Nanobody variants against the hydrogenase maturation factor HypA

The target was the hydrogenase maturation factor HypA from Chloroflexus aurantiacus.

Target sequence: MHELSIAHNIVTIASDAAAEAGVDRISAVHLRIGALAGVVADALRFSFAIAAEGTPLAGAELIIEEVPVVVFCPDCNAEVTLTNPRLFRCPRCDRPCGQIVHGRELELVALETP

Starting nanobody, numbered sequentially along the chain: EVQLVESGGGLVQPGGSLRLSCAASRFSIILLTMYWVRQAPGKGLEWVSEISWNSSEGKYPDSVKGRFTISRDNAKNTLYLQMNSLRPEDTAVYYCAADPPRLDGSYRPGGYDYRGQGTLVTVSS

Predicted structure:
């Protein structure tokens, strides 16, 4: 998904929440973005600044939690964090593993008001 | 992170009613899709109800539709489940659960990123 489309979705969701809460300005938006989501944080921040113009989100900060790739290794019977997110092999036993537990997050988790 | 605490469970006769509450703390539920799920003894989790962050309408499986009503009060940061016409098969531990909205437009029910410890409902004559 293109970063501009994601930015418009942030603005839509956050604007709807602001209206329900009776607030007219949002100062910060908290996101969780997985390493496998295909999103470049700087590109998203740029696209968000454009999408937020003329909305309650104008000038708001994006606070991004980057989520590493975690897979389940059946041979170790454990969740393991990949140090290279492009290499789907268990760092403990070096066998292939691709049962993704975390790393695909693309979530709006909180809003801050001034 | 969100902390969810369920209450309102207890022992009730068939045909009776209970109202479950789920109090959330640390973050507002205004952005969360909220769920009630249940687990009968020796069984897996069963989805019972859902209310989206951007809708006031609840969704239900056929097994409870017409008997259960989910609602949320964002100002009190609380989710409710009104359970009427209770049956013995409704006996379970009931959990409040929640997911944040996804930004890529995808919907994946049953993630339950946040979940409480549960409240026991027993329906017995």
């Amino acid at each position: 998904m293109h970063e501009l489309s994601i930015a418009h979705n942030i603005v839509t969701i956050a604007s709807d929440a602001a209206a329900e809460a009776g607030v007219d300005r949002i100062s910060a938006v908290h996101l969780r973005i997985g390493a496998l989501a295909g999103v470049v944080a700087d590109a998203l921040r740029f696209s968000f600044a454009i999408a937020a113009e003329g909305t309650p989100l104008a000038g708001a900060e994006l606070i991004i939690e980057e989520v590493p790739v975690v897979v389940f290794c059946p041979d170790c019977n454990a969740e393991v964090t990949l140090t290279n997110p492009r290499l789907f092999r268990c760092p403990r036993c070096d066998r292939p593993c691709g049962q993704i537990v975390h790393g695909r997050e693309l979530e709006l988790v909180a809003l801050e008001t001034p | 992170e969100v902390q969810l605490v369920e209450s309102g469970g207890g022992l009730v006769q068939p045909g009776g009613s209970l109202r479950l509450s789920c109090a959330a703390s640390r973050f507002s539920i205004i952005l969360l899709t909220m769920y009630w799920v249940r687990q009968a003894p020796g069984k897996g989790l069963e989805w019972v109800s859902e209310i989206s962050w951007n809708s006031s309408e609840g969704k239900y499986p056929d097994s409870v539709k017409g008997r259960f009503t989910i609602s949320r009060d964002n100002a009190k940061n609380t989710l409710y489940l009104q359970m009427n016409s209770l049956r013995p098969e409704d006996t379970a531990v009931y959990y409040c659960a929640a997911d944040p909205p996804r930004l890529d437009g995808s919907y994946r029910p049953g993630g339950y990123d946040y979940r409480g410890q549960g409240t026991l409902v027993t329906v017995s004559s």

All structures and binding outcomes described here were predicted by computer, and none was measured.

The first design changed the nanobody's Leu31 to Ile in CDR1 and Ser56 to Arg in CDR2. Their original contacts were unknown, as the starting nanobody could not be placed reliably on HypA. The design scored far above the start and became the running best. Ile31 lay against the target strand from Leu108 to Leu111, and Arg56 formed a salt bridge with target Glu20. Either a better hydrophobic fit or the charge pair could have been responsible.

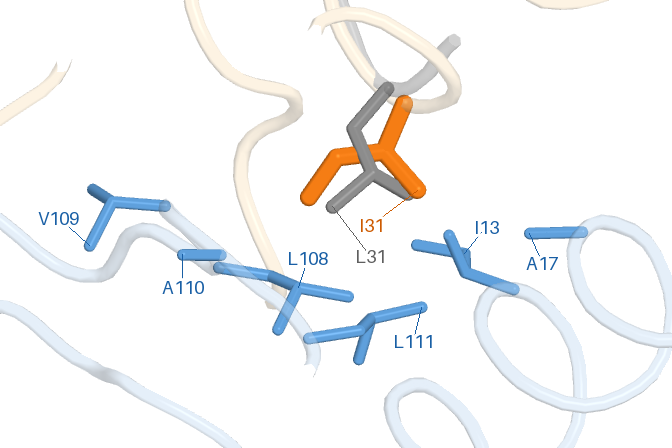
Leu31 to Ile beside target Ile13, Ala17 and Leu108 to Leu111, with the old side chain gray, the new one orange and target residues blue. Dashes in these pictures mark polar contacts in a single prediction; a bond that most other predictions lack is treated as absent in the text.

In CDR2, Trp53, which rested on Ile13 of the target helix, was changed to Tyr. The predicted effect was positive, and the mutation was kept. Tyr53 reached both Ile13 and Ala17 of the target, suggesting that a single six-membered ring fitted this surface better than the bulkier indole.

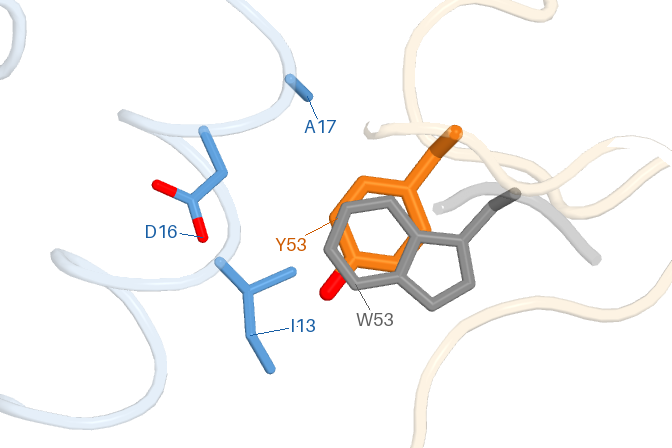
Trp53 to Tyr, with target Ile13, Asp16 and Ala17.

The next design combined Ile30 to Gly in CDR1 with Pro100 to Arg in CDR3. Ile30 had touched target Ala21 and Leu111, and Pro100 target Glu107 and Val109. The pair scored below the running best. Gly30 only grazed target Ala17, while Arg100 paired with target Glu107 but came close to target Arg32. Lost hydrophobic contact, charge repulsion or both may have outweighed the new salt bridge.

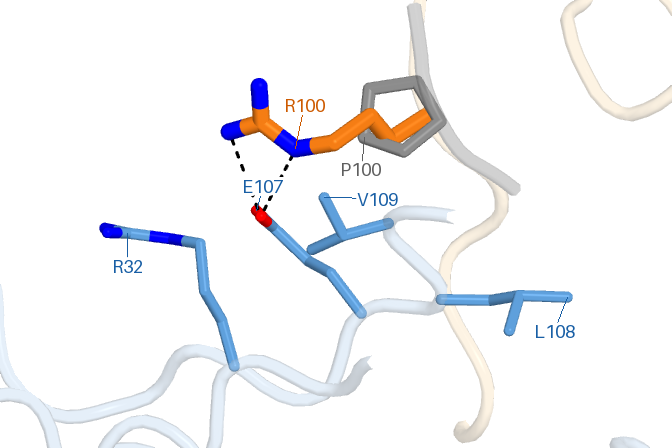
Pro100 to Arg, with target Arg32, Glu107 and Val109.

Tyr53, lying against target Ile13 and Ala17, was then changed to His. This design was predicted to bind far worse. His53 left both residues and merely brushed target Glu20, and the nanobody's Arg56 lost its salt bridge. The smaller, more polar ring was probably a poor cover for this hydrophobic patch.

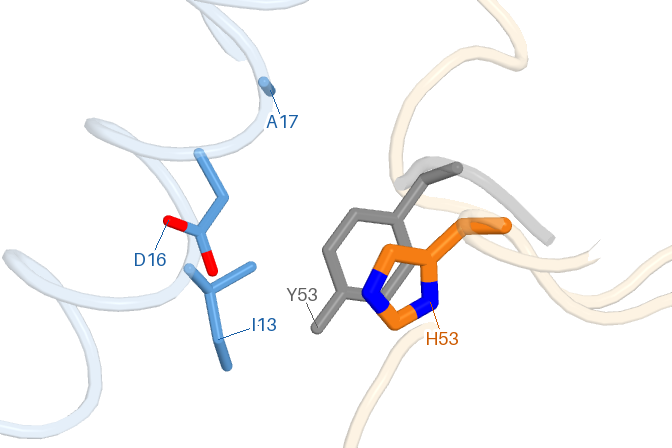
Tyr53 to His, with target Ile13, Asp16 and Ala17.

In CDR3, Asp104 to Tyr replaced a residue in only faint contact with target Leu106. The predicted effect was negative. Tyr104 gained packing and a backbone hydrogen bond with target Asn9, but the nanobody's Pro101 lost its main-chain hydrogen bond to target Leu108, and Pro100 left target Glu107. The ring seemed to gain too little to repay the disturbance along the strand.

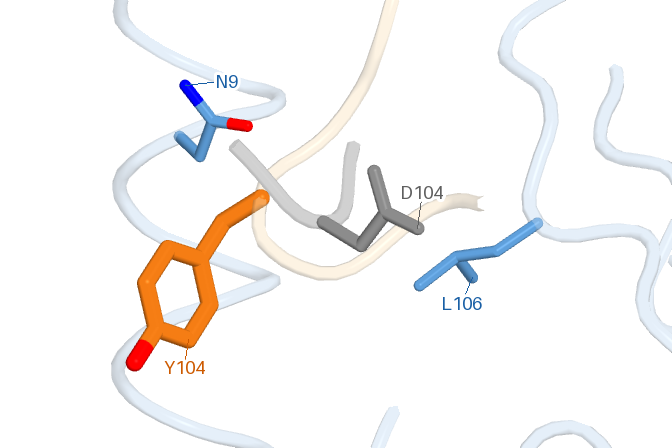
Asp104 to Tyr, with target Asn9 and Leu106.

Pro101 itself, whose ring sat against target Ile13 and Leu108, was changed to Ser. The design scored below the running best. Ser101 preserved the main-chain hydrogen bond but lost the packing, which suggested that proline's nonpolar ring, and perhaps its rigidity, mattered too.

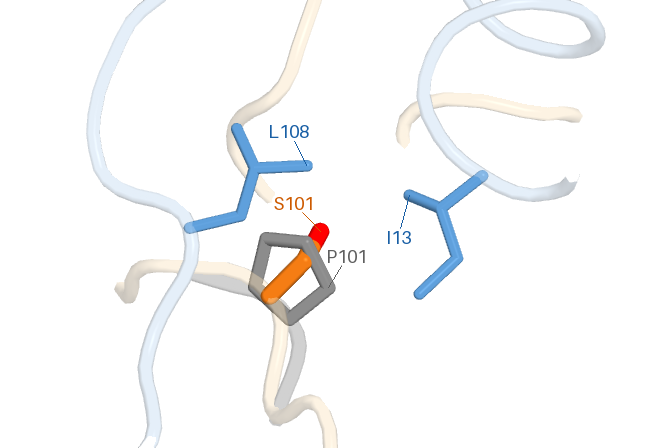
Pro101 to Ser, with target Ile13 and Leu108.

Asp113 in CDR3, which lay near target Glu107, was changed to Ala. The design was predicted to bind slightly better and became the running best. Ala113 made no lasting contact with HypA, so the small gain probably came from easing repulsion between the acidic side chains. The nanobody's Phe27 also picked up contact with target His30.

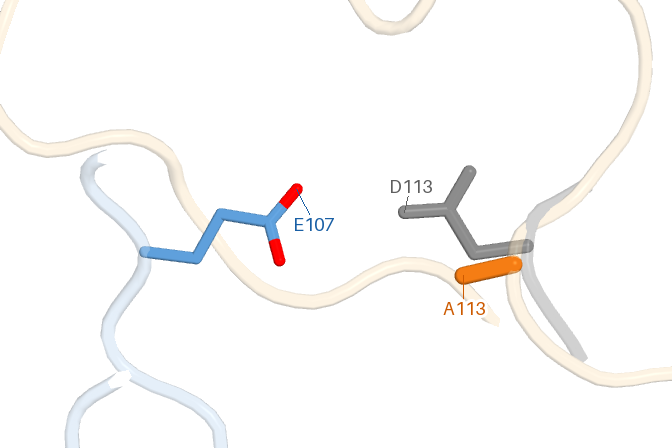
Asp113 to Ala, with target Glu107.

Another design returned Ile31 to Leu and changed Arg108 to Pro in CDR3. Ile31 had touched target Ile13, Leu108, Ala110 and Leu111, whereas Arg108 had no regular partner. Together they had a negative predicted effect. Leu31 held the strand but lost target Ile13, and Pro108 made no stable contact. Isoleucine's shape may have spanned helix and strand better, although the proline could also have strained CDR3.

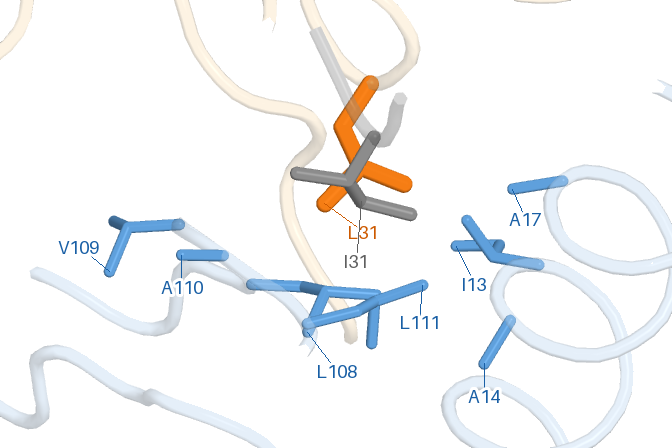
Ile31 to Leu, with target Ile13, Leu108, Ala110 and Leu111.

Leu103 to Trp was paired with Arg108 to Thr. Unlike Arg108, Leu103 of CDR3 was surrounded by target residues, namely Ile6, Asn9, Ile10 and Leu106 to Leu108. The design scored about level with the running best and was not kept. Trp103 retained only target Ile6, Asn9 and Leu106. Thr108 formed a hydrogen bond to target Glu107, which lost its salt bridge to the nanobody's Arg102. Gains and losses may have cancelled.

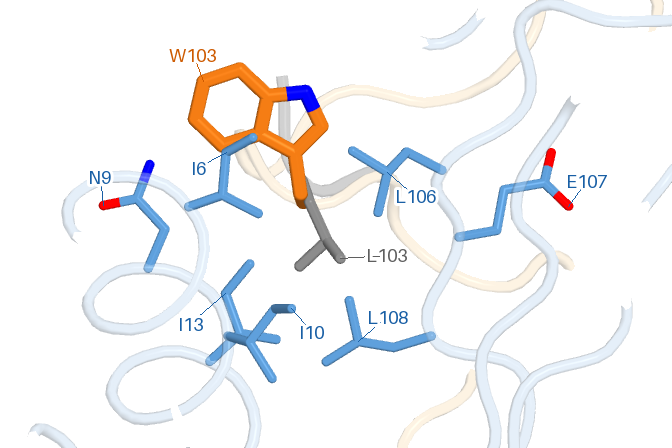
Leu103 to Trp, with target Ile6, Asn9, Ile10 and Leu106 to Leu108.

Ser55 in CDR2, which only skimmed target Glu20, was changed to Arg. Predicted binding was essentially unchanged, and serine stayed. Arg55 made the same marginal contact without forming a salt bridge, so a positive charge merely near this glutamate apparently added little.

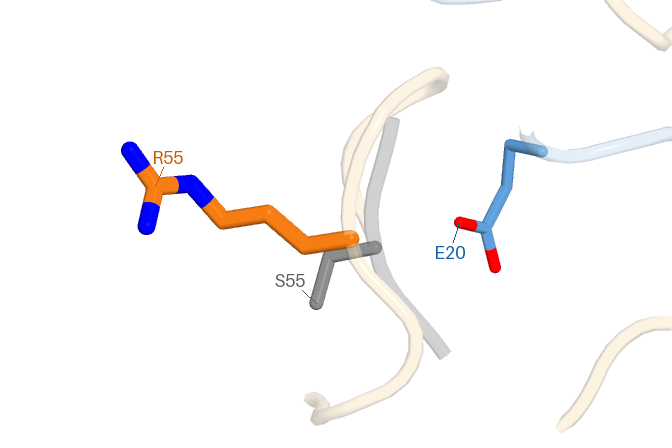
Ser55 to Arg, with target Glu20.

Arg56 to Asn was combined with Leu103 to Ile. Arg56 had held target Glu20 by a salt bridge, packing and a hydrogen bond to its backbone, while Leu103 sat between the target's helix and strand. The predicted effect was neutral, leaving the running best in place. Asn56 made a backbone hydrogen bond to target Glu20. Ile103 touched target Ile6, Ile10, Leu31, Leu106 and Leu108 and kept leucine's backbone hydrogen bonds. Isoleucine thus seemed an adequate substitute, and the salt bridge at 56 dispensable in this combination.

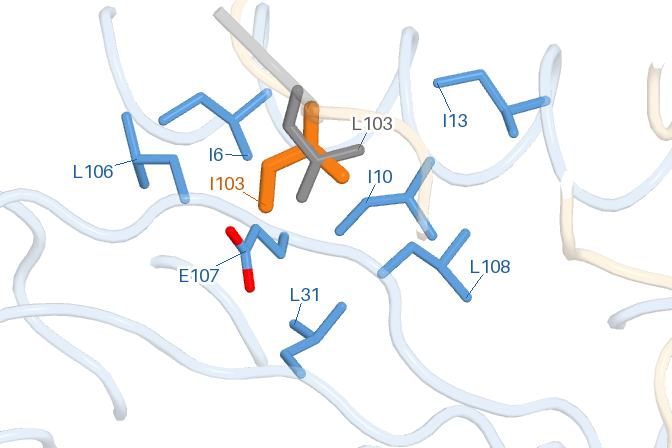
Leu103 to Ile, with target Ile6, Ile10, Leu31, Leu106 and Leu108.

Arg56, the partner of target Glu20, was next changed to Lys on its own. This design scored about the same as the running best and was set aside. Lys56 kept just the salt bridge, implying that arginine's additional contacts contributed little.

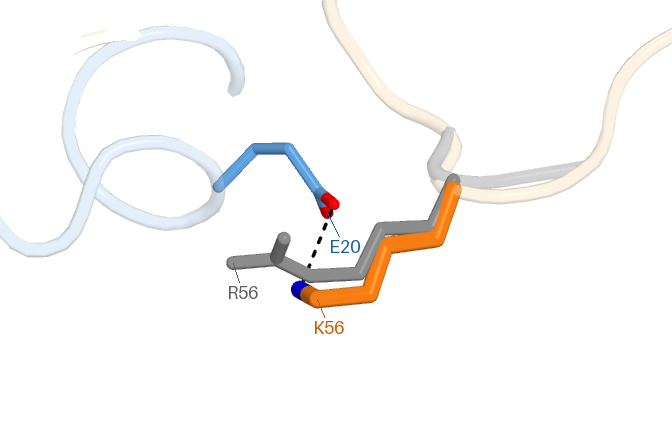
Arg56 to Lys, with target Glu20.

Pro100 to Phe altered the CDR3 residue lying over target Glu107 and Val109. The design scored far below the running best. Phe100 touched the same residues, so its own contacts did not explain the drop. In CDR1, however, Ile31 lost target Ile13 and Ala110, and Phe27 lost target His30. Added bulk or the loss of proline's rigidity may have shifted the nanobody.

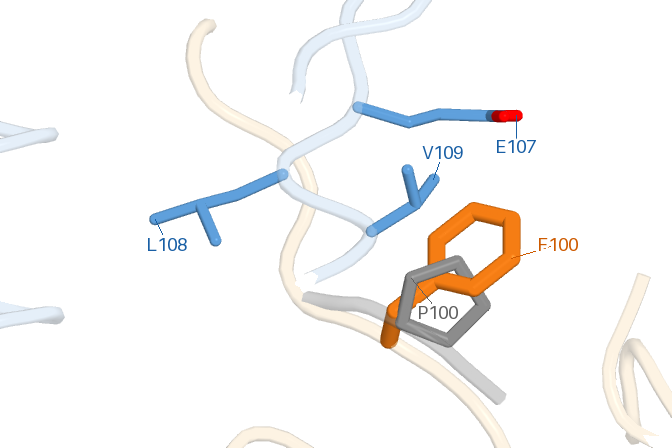
Pro100 to Phe, with target Glu107, Leu108 and Val109.

Arg56 to Lys, opposite target Glu20, appeared again with Glu57 to Asp, at a CDR2 position with no persistent target contact. The design was predicted to bind about equally well, and neither mutation was retained. Lys56 kept the salt bridge and the hydrogen bond to the target backbone. Asp57 also found no partner, which probably explained the tolerance for a shorter acid.

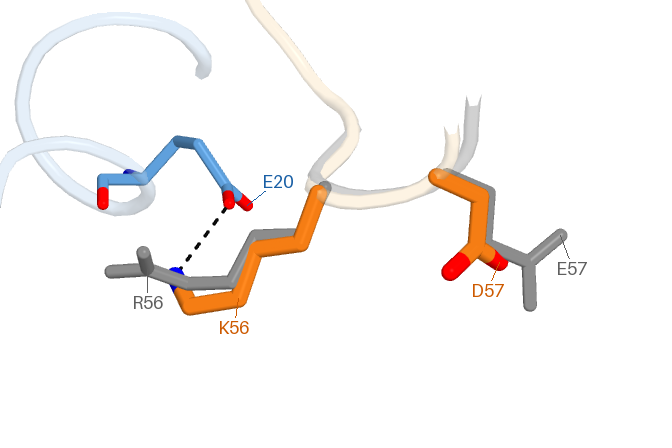
Arg56 to Lys and Glu57 to Asp, with target Glu20.

Tyr53 to Phe removed the hydroxyl from the ring on target Ile13 and Ala17. The predicted effect was negligible, and tyrosine remained. Phe53 covered the same residues, pointing to the ring as the useful part of the side chain.

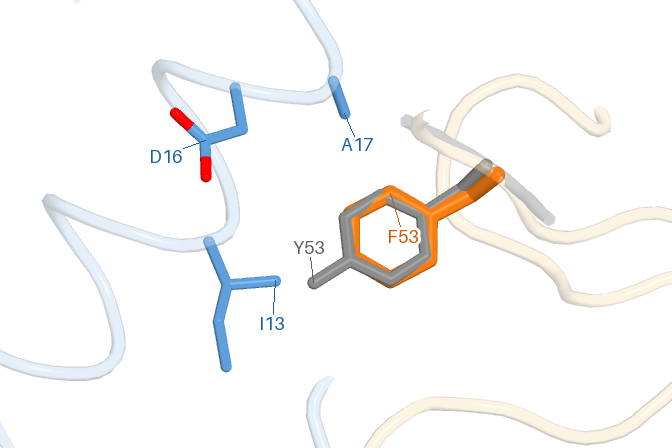
Tyr53 to Phe, with target Ile13, Asp16 and Ala17.

Asp104, at the fringe of target Leu106, was changed to Leu. The design scored level with the running best and did not replace it. Leu104 lay against target Ser5, Ile6 and Asn9, but the nanobody's Pro100 and Pro101 lost strand contacts, much as with tyrosine. Here the broader packing on the target may have offset that cost.

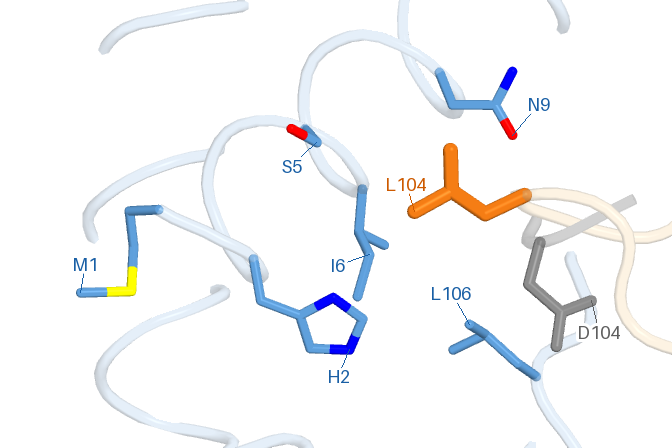
Asp104 to Leu, with target Ser5, Ile6, Asn9 and Leu106.

Tyr53 to Thr and Arg56 to Tyr together changed the CDR2 residues facing target Ile13, Ala17 and Glu20. The design was predicted to bind worse. Thr53 scarcely reached target Glu20, Tyr56 offered that residue a hydrogen bond in place of the salt bridge, and the CDR1 contacts shifted. Loss of the ring at 53 was a plausible cause, though the two mutations were not separated.

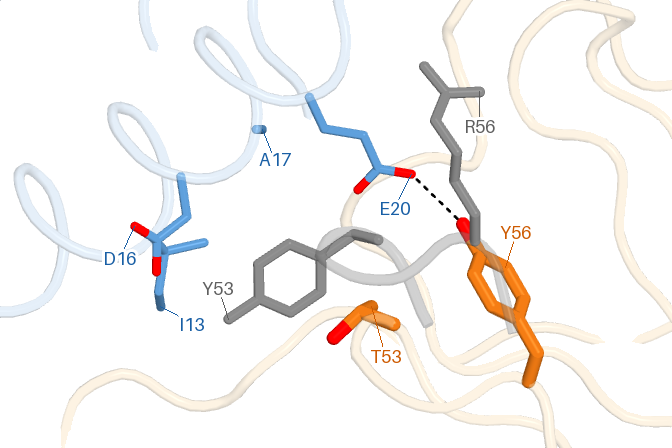
Tyr53 to Thr and Arg56 to Tyr, with target Ile13, Ala17 and Glu20.

Arg56 to Gln, beside target Glu20, was combined with Asp104 to Trp, near target Leu106. The pair scored below the running best. Gln56 formed hydrogen bonds with target Glu20, and Trp104 reached target His2, Ile6 and Asn9. Once more the nanobody's Pro100 left target Glu107 and Pro101 lost its main-chain bond. The resemblance to Tyr104 suggested that the aromatic residue was at fault, but the lost charge at 56 may have contributed.

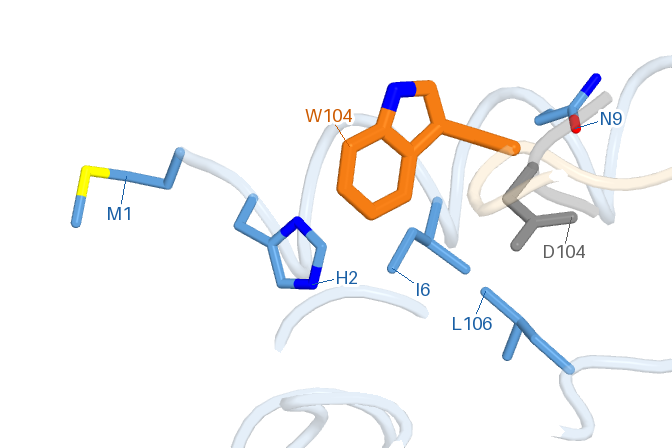
Asp104 to Trp, with target His2, Ile6, Asn9 and Leu106.

The best design overall carried Leu31 to Ile, Trp53 to Tyr, Ser56 to Arg and Asp113 to Ala. It scored far above the start and had a confidently modelled interface.

Final sequence: EVQLVESGGGLVQPGGSLRLSCAASRFSIIILTMYWVRQAPGKGLEWVSEISYNSREGKYPDSVKGRFTISRDNAKNTLYLQMNSLRPEDTAVYYCAADPPRLDGSYRPGGYAYRGQGTLVTVSS

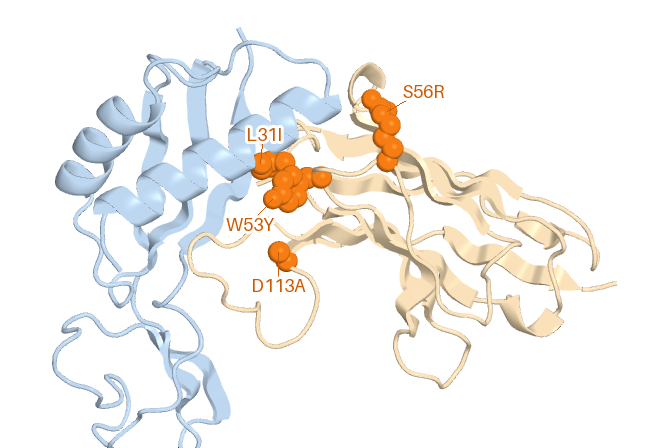
The whole final complex, with the target pale blue, the nanobody pale orange and the side chains that differ from the start as orange spheres.

The predictions favored a nanobody that covered the hydrophobic surface formed by HypA's helix and strand. In CDR1, Phe27, Ile30 and Ile31 lay on this surface, with Ile31 spanning both elements. In CDR2, position 53 called for Tyr or Phe against target Ile13 and Ala17. Arg or Lys at 56 suited target Glu20, although Asn was tolerated in one combination. In CDR3, the predictions favored prolines at 100 and 101, a hydrophobic residue such as Leu or Ile at 103, and main-chain hydrogen bonds to target Leu106 and Leu108. They slightly preferred Ala to Asp at 113, near target Glu107. The clearest choices to avoid were His at 53 and Phe at 100, followed by Ser at 101 and aromatic residues at 104, whose new contacts came at the expense of those along the target strand.